Designing a nanobody against protein YffB

The site considered here on YffB, a protein from Alphaproteobacteria, poses a problem of mixed chemistry. A helix and its neighbouring loops and strand present aromatic and methionine side chains among lysines, serines and acidic residues. A binder must cover the nonpolar surface while giving partners to the polar groups it shields from water.

Target sequence: MVTLYGIKNCDTMKKAWSWLDAHEISYTFHDYRVSGIDKPKLEAWCRELGWEKVLNKGSTTFRELPEADRQGLDEKKAIALMLAQPTMIKRPVLDLGDRRILAFKPDVYAAAFSRAR

Starting nanobody: EVQLVESGGGLVQAGGSLRLFCAASGFTDDFLLMAWLRQAPGKRREWVATINFYGTPFYADSVKDRFTISRDNAKNTVSLQMNSLKPEDTAIYFCARAGQRIHARRPSSYDYWGQGTQVTVSS

Structure prediction before any mutation:
Amino acid sequence: MVTLYGIKNCDTMKKAWSWLDAHEISYTFHDYRVSGIDKPKLEAWCRELGWEKVLNKGSTTFRELPEADRQGLDEKKAIALMLAQPTMIKRPVLDLGDRRILAFKPDVYAAAFSRAR
Amino acid sequence: EVQLVESGGGLVQAGGSLRLFCAASGFTDDFLLMAWLRQAPGKRREWVATINFYGTPFYADSVKDRFTISRDNAKNTVSLQMNSLKPEDTAIYFCARAGQRIHARRPSSYDYWGQGTQVTVSS
Repeated sequence: MVTLYGIKNCDTMKKAWSWLDAHEISYTFHDYRVSGIDKPKLEAWCRELGWEKVLNKGSTTFRELPEADRQGLDEKKAIALMLAQPTMIKRPVLDLGDRRILAFKPDVYAAAFSRAR
Repeated sequence: EVQLVESGGGLVQAGGSLRLFCAASGFTDDFLLMAWLRQAPGKRREWVATINFYGTPFYADSVKDRFTISRDNAKNTVSLQMNSLKPEDTAIYFCARAGQRIHARRPSSYDYWGQGTQVTVSS
């Protein structure tokens, strides 16, 4: 089962979403703003990908944090921040079941689905 | 409560045009795929066109270049402009919304349906 994680009203989400539809992929969409994210899942993503890649320091949500909350980052603190405000999680995240793909690049998505036939 | 209401069907001569409308209400998360599907007498429902939240359209080969799907998210409406109509376009046309498991072209992925509007194209 393929799951697309993210938020609506984001240019990169628009591109990923439209790519999946155009290429006849069956998928589920998980909206961080509606459903949040559970702690075990976020921990598994950070273990697989590294918390530095999963935390979106470029997000408005992160940049608007008090300075004390942005200092001394490690995996434990990053997970706590992202659980509290999931809009700080990288988007999109494409969950293929056995692995996750961060961000959207058409050739990366195409490779993920092409030879699996 | 979730409702999809189709309108704009009717009788038209081959080569003619119709515009269908679908009004959606009661959806709390209705920014996913919307579609038109059709069912001719004695046949299974077939996919016609889909439009995603961002307005990107997809068409069945049989209607490509003749039909145009569009949506107005502020009004929660979807429309289907049907040009150069043929007798084989005769069917009940349904407005539909994707469920949790999404496939843009697969009828079984659409969980919410209107009651349909009849389109009849005479030769």

All structures and binding effects here are predictions from modelled interfaces, not measurements. Residues are numbered sequentially along each chain, not by an antibody scheme. Edited residues belong to the binder, and the partners they touch belong to the target. Each mutant is compared with the parent sequence, the best design so far.

1. I102W enlarges a CDR3 residue that lies against target Y27 and shares a backbone hydrogen bond with it. Predicted affinity falls sharply. The mutant cannot be placed reliably on the target, perhaps because the indole is too bulky here.

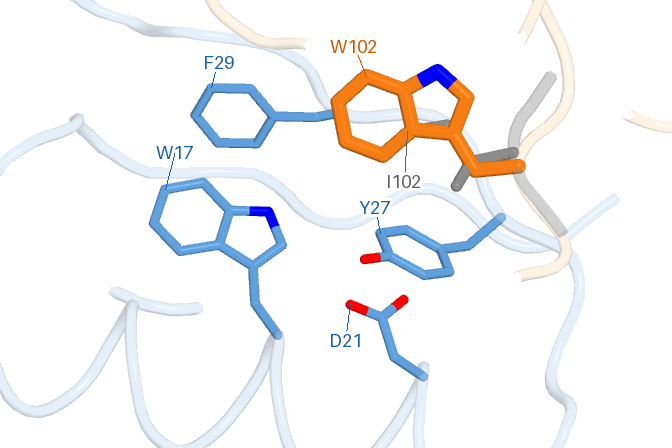
I102W near target W17, D21, Y27 and F29, with the old side chain gray, the new one orange and target residues blue. Dashes in these pictures mark polar contacts in a single prediction; the text follows the consensus of the predictions, so the two can differ.

2. R105N replaces a CDR3 arginine that forms a salt bridge with target E24. The edit is predicted to be strongly deleterious. No dependable complex emerges, plausibly because the shorter, neutral asparagine cannot supply the charge pairing.

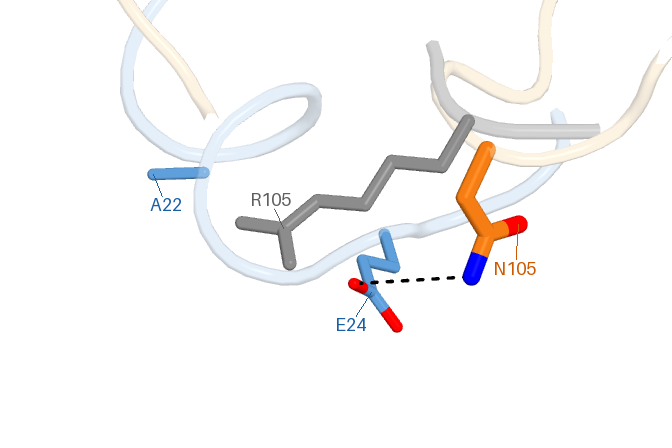
R105N beside target A22 and E24.

3. F31I in CDR1 joins R101K and R106V in CDR3. The old residues respectively touch target K8, touch M1 and hydrogen-bond to S26. The mutant underperforms in silico. I31 and V106 hold no lasting contact, and K101 only grazes S26, Y27 and T28. Binder F53 now reaches K8, apparently without making up the loss.

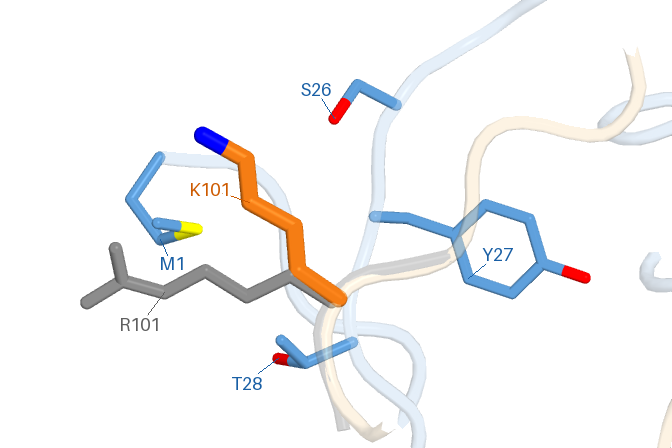
R101K with target M1, S26, Y27 and T28.

4. Y54M changes a CDR2 tyrosine resting on M13, K14 and W17 of the target helix. This mutant is expected to be a much weaker binder. Its placement is uncertain, suggesting that a flexible chain substitutes poorly for a flat ring on this patch.

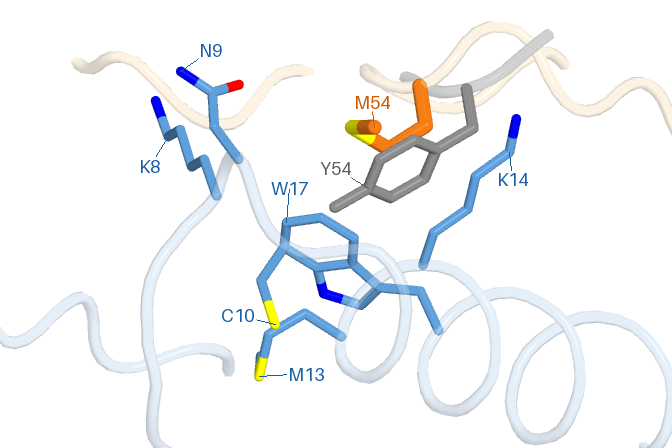
Y54M among target K8, M13, K14 and W17.

5. L32F, N52S and A104H alter all three CDRs, at a contact with target W17, a hydrogen bond to S18 and a contact with D21, respectively. Predicted affinity drops steeply. With no reliable structure, neither the two added rings nor the shortened polar side chain can be singled out.

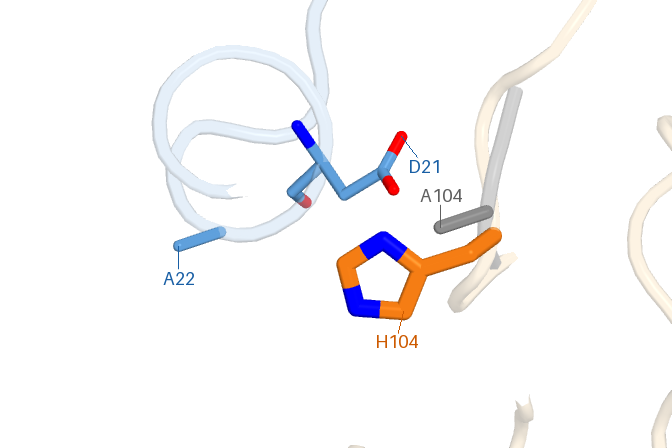
A104H next to target D21 and A22.

6. I102V trims one carbon from the isoleucine lying against target Y27. The mutant underperforms badly in silico and finds no settled orientation. Reduced nonpolar contact may contribute, although the size of the effect is unexplained.

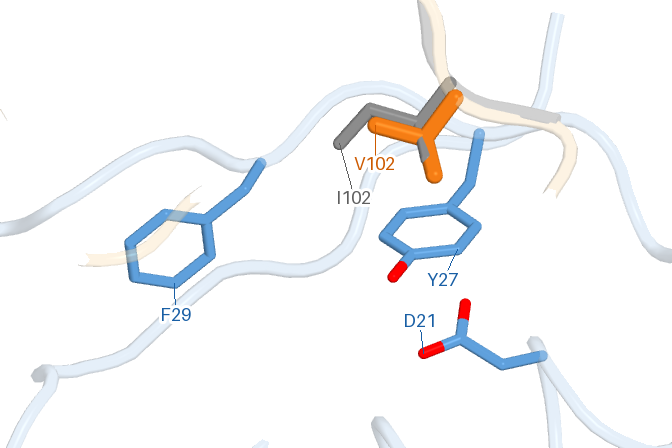
I102V with target D21, Y27 and F29.

7. L32G and I102G remove side chains touching target W17 and Y27, respectively, while Y54F takes the hydroxyl from the ring on the helix. Together they are predicted to be highly deleterious. The binding mode is unresolved, possibly because the glycines both remove surface and loosen their loops.

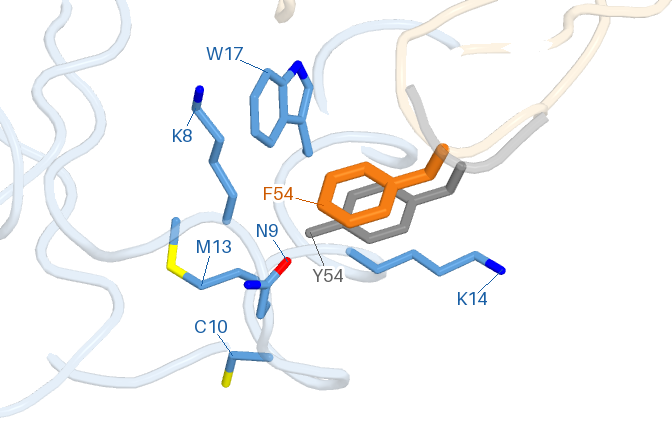
Y54F near target K8, M13, K14 and W17.

8. Y54W, Q100W and R106Y put large aromatics at the helix contact, at a CDR3 position skimming target Y27 to F29, and at the hydrogen bond to S26. Much weaker binding is expected. No trustworthy complex forms in the model, so crowding is only a possible cause.

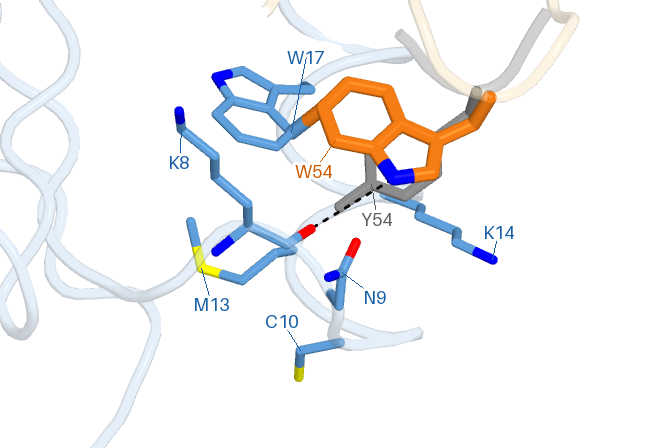
Y54W alongside target K8, M13, K14 and W17.

9. Y54K and T56D introduce charges where CDR2 covers the target helix and hydrogen-bonds to S18, and I102F puts a ring at the Y27 contact. Predicted affinity falls a long way, and the mutant has no well-defined placement. Burying charges against the helix may be costly, but the three effects are not separated.

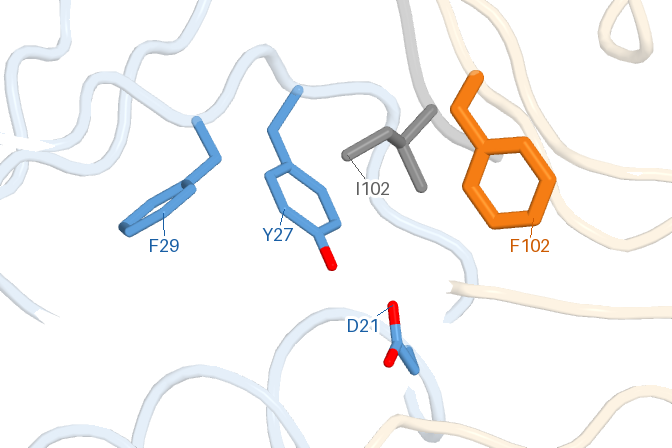
I102F laid onto the earlier design's pose, with target D21, Y27 and F29.

10. N52L exchanges the CDR2 amide that hydrogen-bonds to target S18 for a hydrocarbon of similar size. The edit is predicted to be severely deleterious. No convincing arrangement is found, and the likely reason is that leucine cannot satisfy this polar part of the helix.

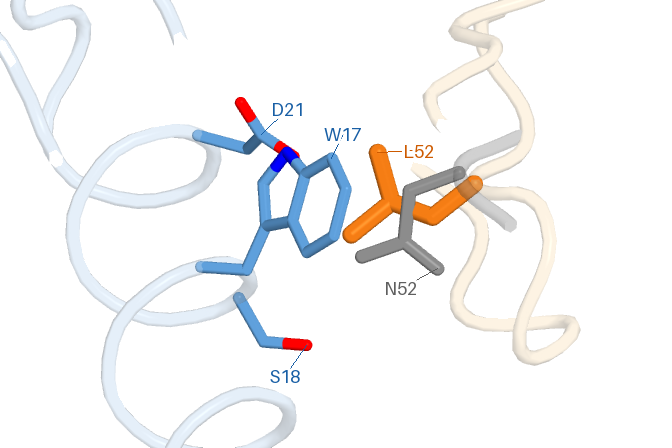
N52L laid onto the earlier design's pose, with target W17, S18 and D21.

11. I102F alone replaces the isoleucine against target Y27, still in the starting sequence. The mutant outperforms it in silico and becomes the parent sequence. F102 keeps the Y27 contact and backbone bond and also reaches W17. Elsewhere, binder N52 gains a hydrogen bond to D21, and Y54 meets K8. A phenyl ring seems to bridge the two target aromatics in a way that valine and tryptophan do not, which points to the CDR2 charges as the problem in mutant 9.

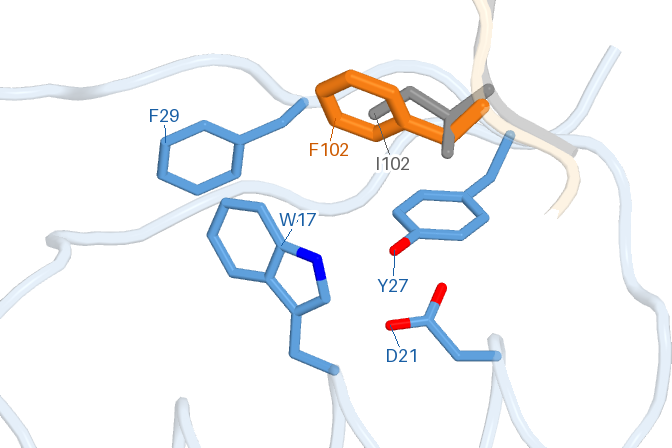
I102F with target W17, D21, Y27 and F29.

12. D30E lengthens a CDR1 residue now salt-bridged to target K8, L32M alters the residue that initially touches W17, and F58H changes a CDR2 ring lying over D21 and A22. A far weaker binder is expected. The model leaves its position in doubt, so contacts cannot explain the cost of these modest edits.

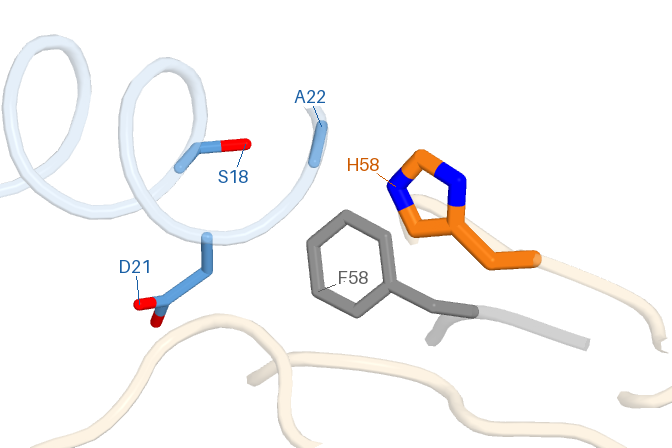
F58H beside target S18, D21 and A22.

13. R101G, F102G and H103A pare down consecutive CDR3 residues. R101 touches target M1, F102 spans W17 and Y27, and H103 contacts E24 and S26 while hydrogen-bonding to the E24 backbone. The mutant greatly underperforms in silico. The glycine backbones bond to Y27 and D21, respectively, and binder L32 reaches F29, but A103 is disengaged and A104 loses D21. The loop appears to rearrange without replacing the lost side-chain contacts.

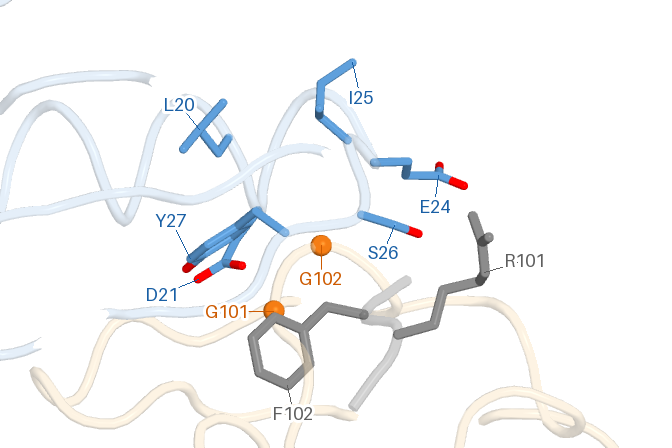
F102G and R101G near target D21, E24, S26 and Y27, with the old binder laid onto the new pose.

14. F31T changes a CDR1 residue that now lacks a stable contact, F102G removes the ring between target W17 and Y27, and A104L enlarges a residue touching D21. Predicted affinity rises, and all three edits enter the parent sequence. T31 meets K8 and W17, while L104 covers D21 and E24 and bonds to E24 through its backbone. G102 makes only glancing contact and H103 loses its hold, but binder R101 reaches Y27 and R105 adds hydrogen bonds to E24 and the A22 backbone. The grip of CDR3 seems to shift toward positions 104 and 105, which may explain why glycine is tolerated here, although no edit is isolated.

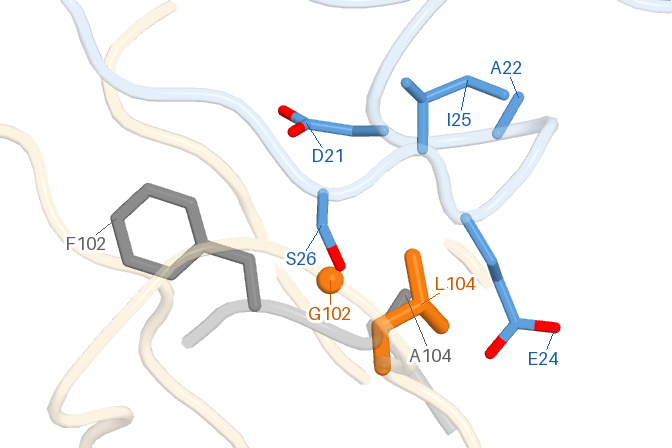
F102G and A104L near target D21, A22, E24 and S26, with the old binder laid onto the new pose.

15. Y54F removes a hydroxyl now bonded to the target K8 backbone, Q100E adds charge at a position with no regular partner, and R101G removes a side chain touching Y27. The set is predicted to be strongly deleterious. F54 keeps the ring contacts without the hydrogen bond, and binder T31 gains F29, but E100 and G101 merely brush the target. Losing the arginine and adding an acid may disrupt CDR3.

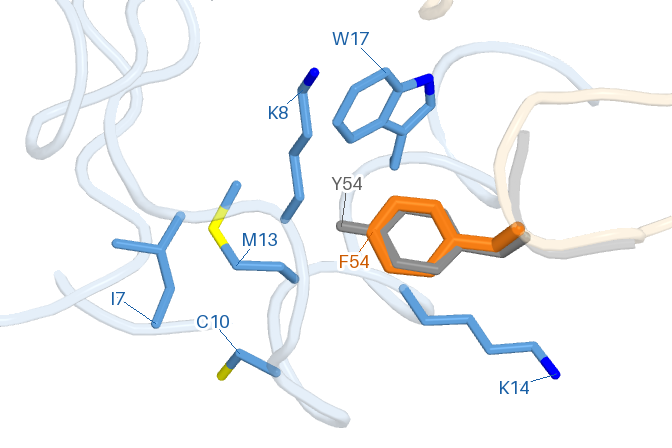
Y54F among target K8, M13, K14 and W17.

16. F53Y adds a hydroxyl to a CDR2 ring touching target K8, Y54F removes the one bonded to the K8 backbone, and H103S shrinks a residue only skimming E24. The mutant is expected to be a stronger binder and is carried forward. Y53 stays on K8, F54 leaves K8 but keeps M13, K14 and W17, and S103 remains peripheral. These contacts do not explain the gain, but they suggest that the hydroxyl at 54 is dispensable and that mutant 15 suffers mainly from its CDR3 edits.

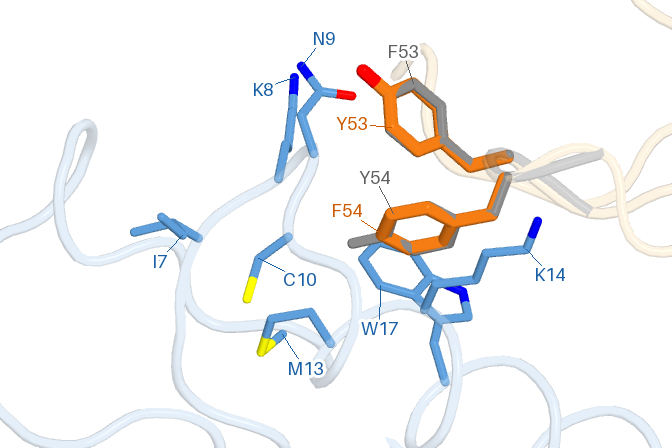
Y54F and F53Y with target K8, M13, K14 and W17.

17. F54W, T56Q and L104Y enlarge the ring on the target helix, a hydrogen-bond partner of S18, and the leucine over D21 and E24. Predicted affinity falls. W54 adds N9, Q56 keeps the S18 bond and binder Y53 reaches W17, but Y104 loses D21, and R105 loses its hydrogen bonds to A22 and E24. Disturbance of CDR3 probably outweighs the new CDR2 contacts.

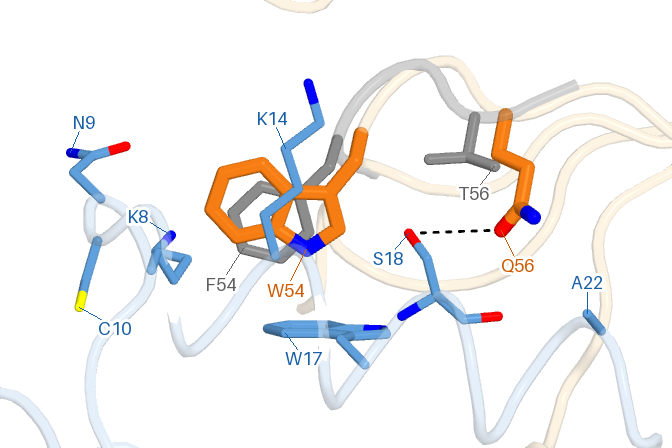
F54W and T56Q near target N9, K14, W17 and S18.

Mutant 16 is the best design overall and far outperforms the starting nanobody in silico, with a confidently modelled interface. Relative to the start, it carries F31T, F53Y, Y54F, I102G, H103S and A104L.

Final sequence: EVQLVESGGGLVQAGGSLRLFCAASGFTDDTLLMAWLRQAPGKRREWVATINYFGTPFYADSVKDRFTISRDNAKNTVSLQMNSLKPEDTAIYFCARAGQRGSLRRPSSYDYWGQGTQVTVSS

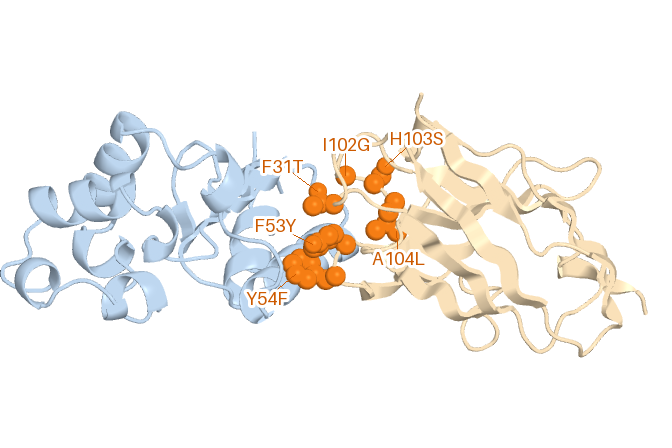
The final complex, with the target pale blue, the binder pale orange and side chains that differ from the start as orange spheres.

Along the target helix, the predictions favor a phenylalanine or tyrosine at binder position 54 over M13, K14 and W17, and compact hydrogen-bonding side chains beside it: N52 for S18 and D21, and T56 for S18. In the final model F58 covers D21 and A22, while D30, T31 and Y53 surround target K8, with D30 supplying the opposite charge.

In CDR3, the predictions favor arginine at 105 paired with target E24 and, on evidence from combined edits, leucine at 104 and arginine at 101. Position 102 depends on context: phenylalanine suits the original loop, whereas glycine is favored only alongside T31 and L104. They disfavor methionine at 54, leucine at 52 and asparagine at 105 and, less certainly, new charges against the helix, glycine at 101 and aromatic rings at 104.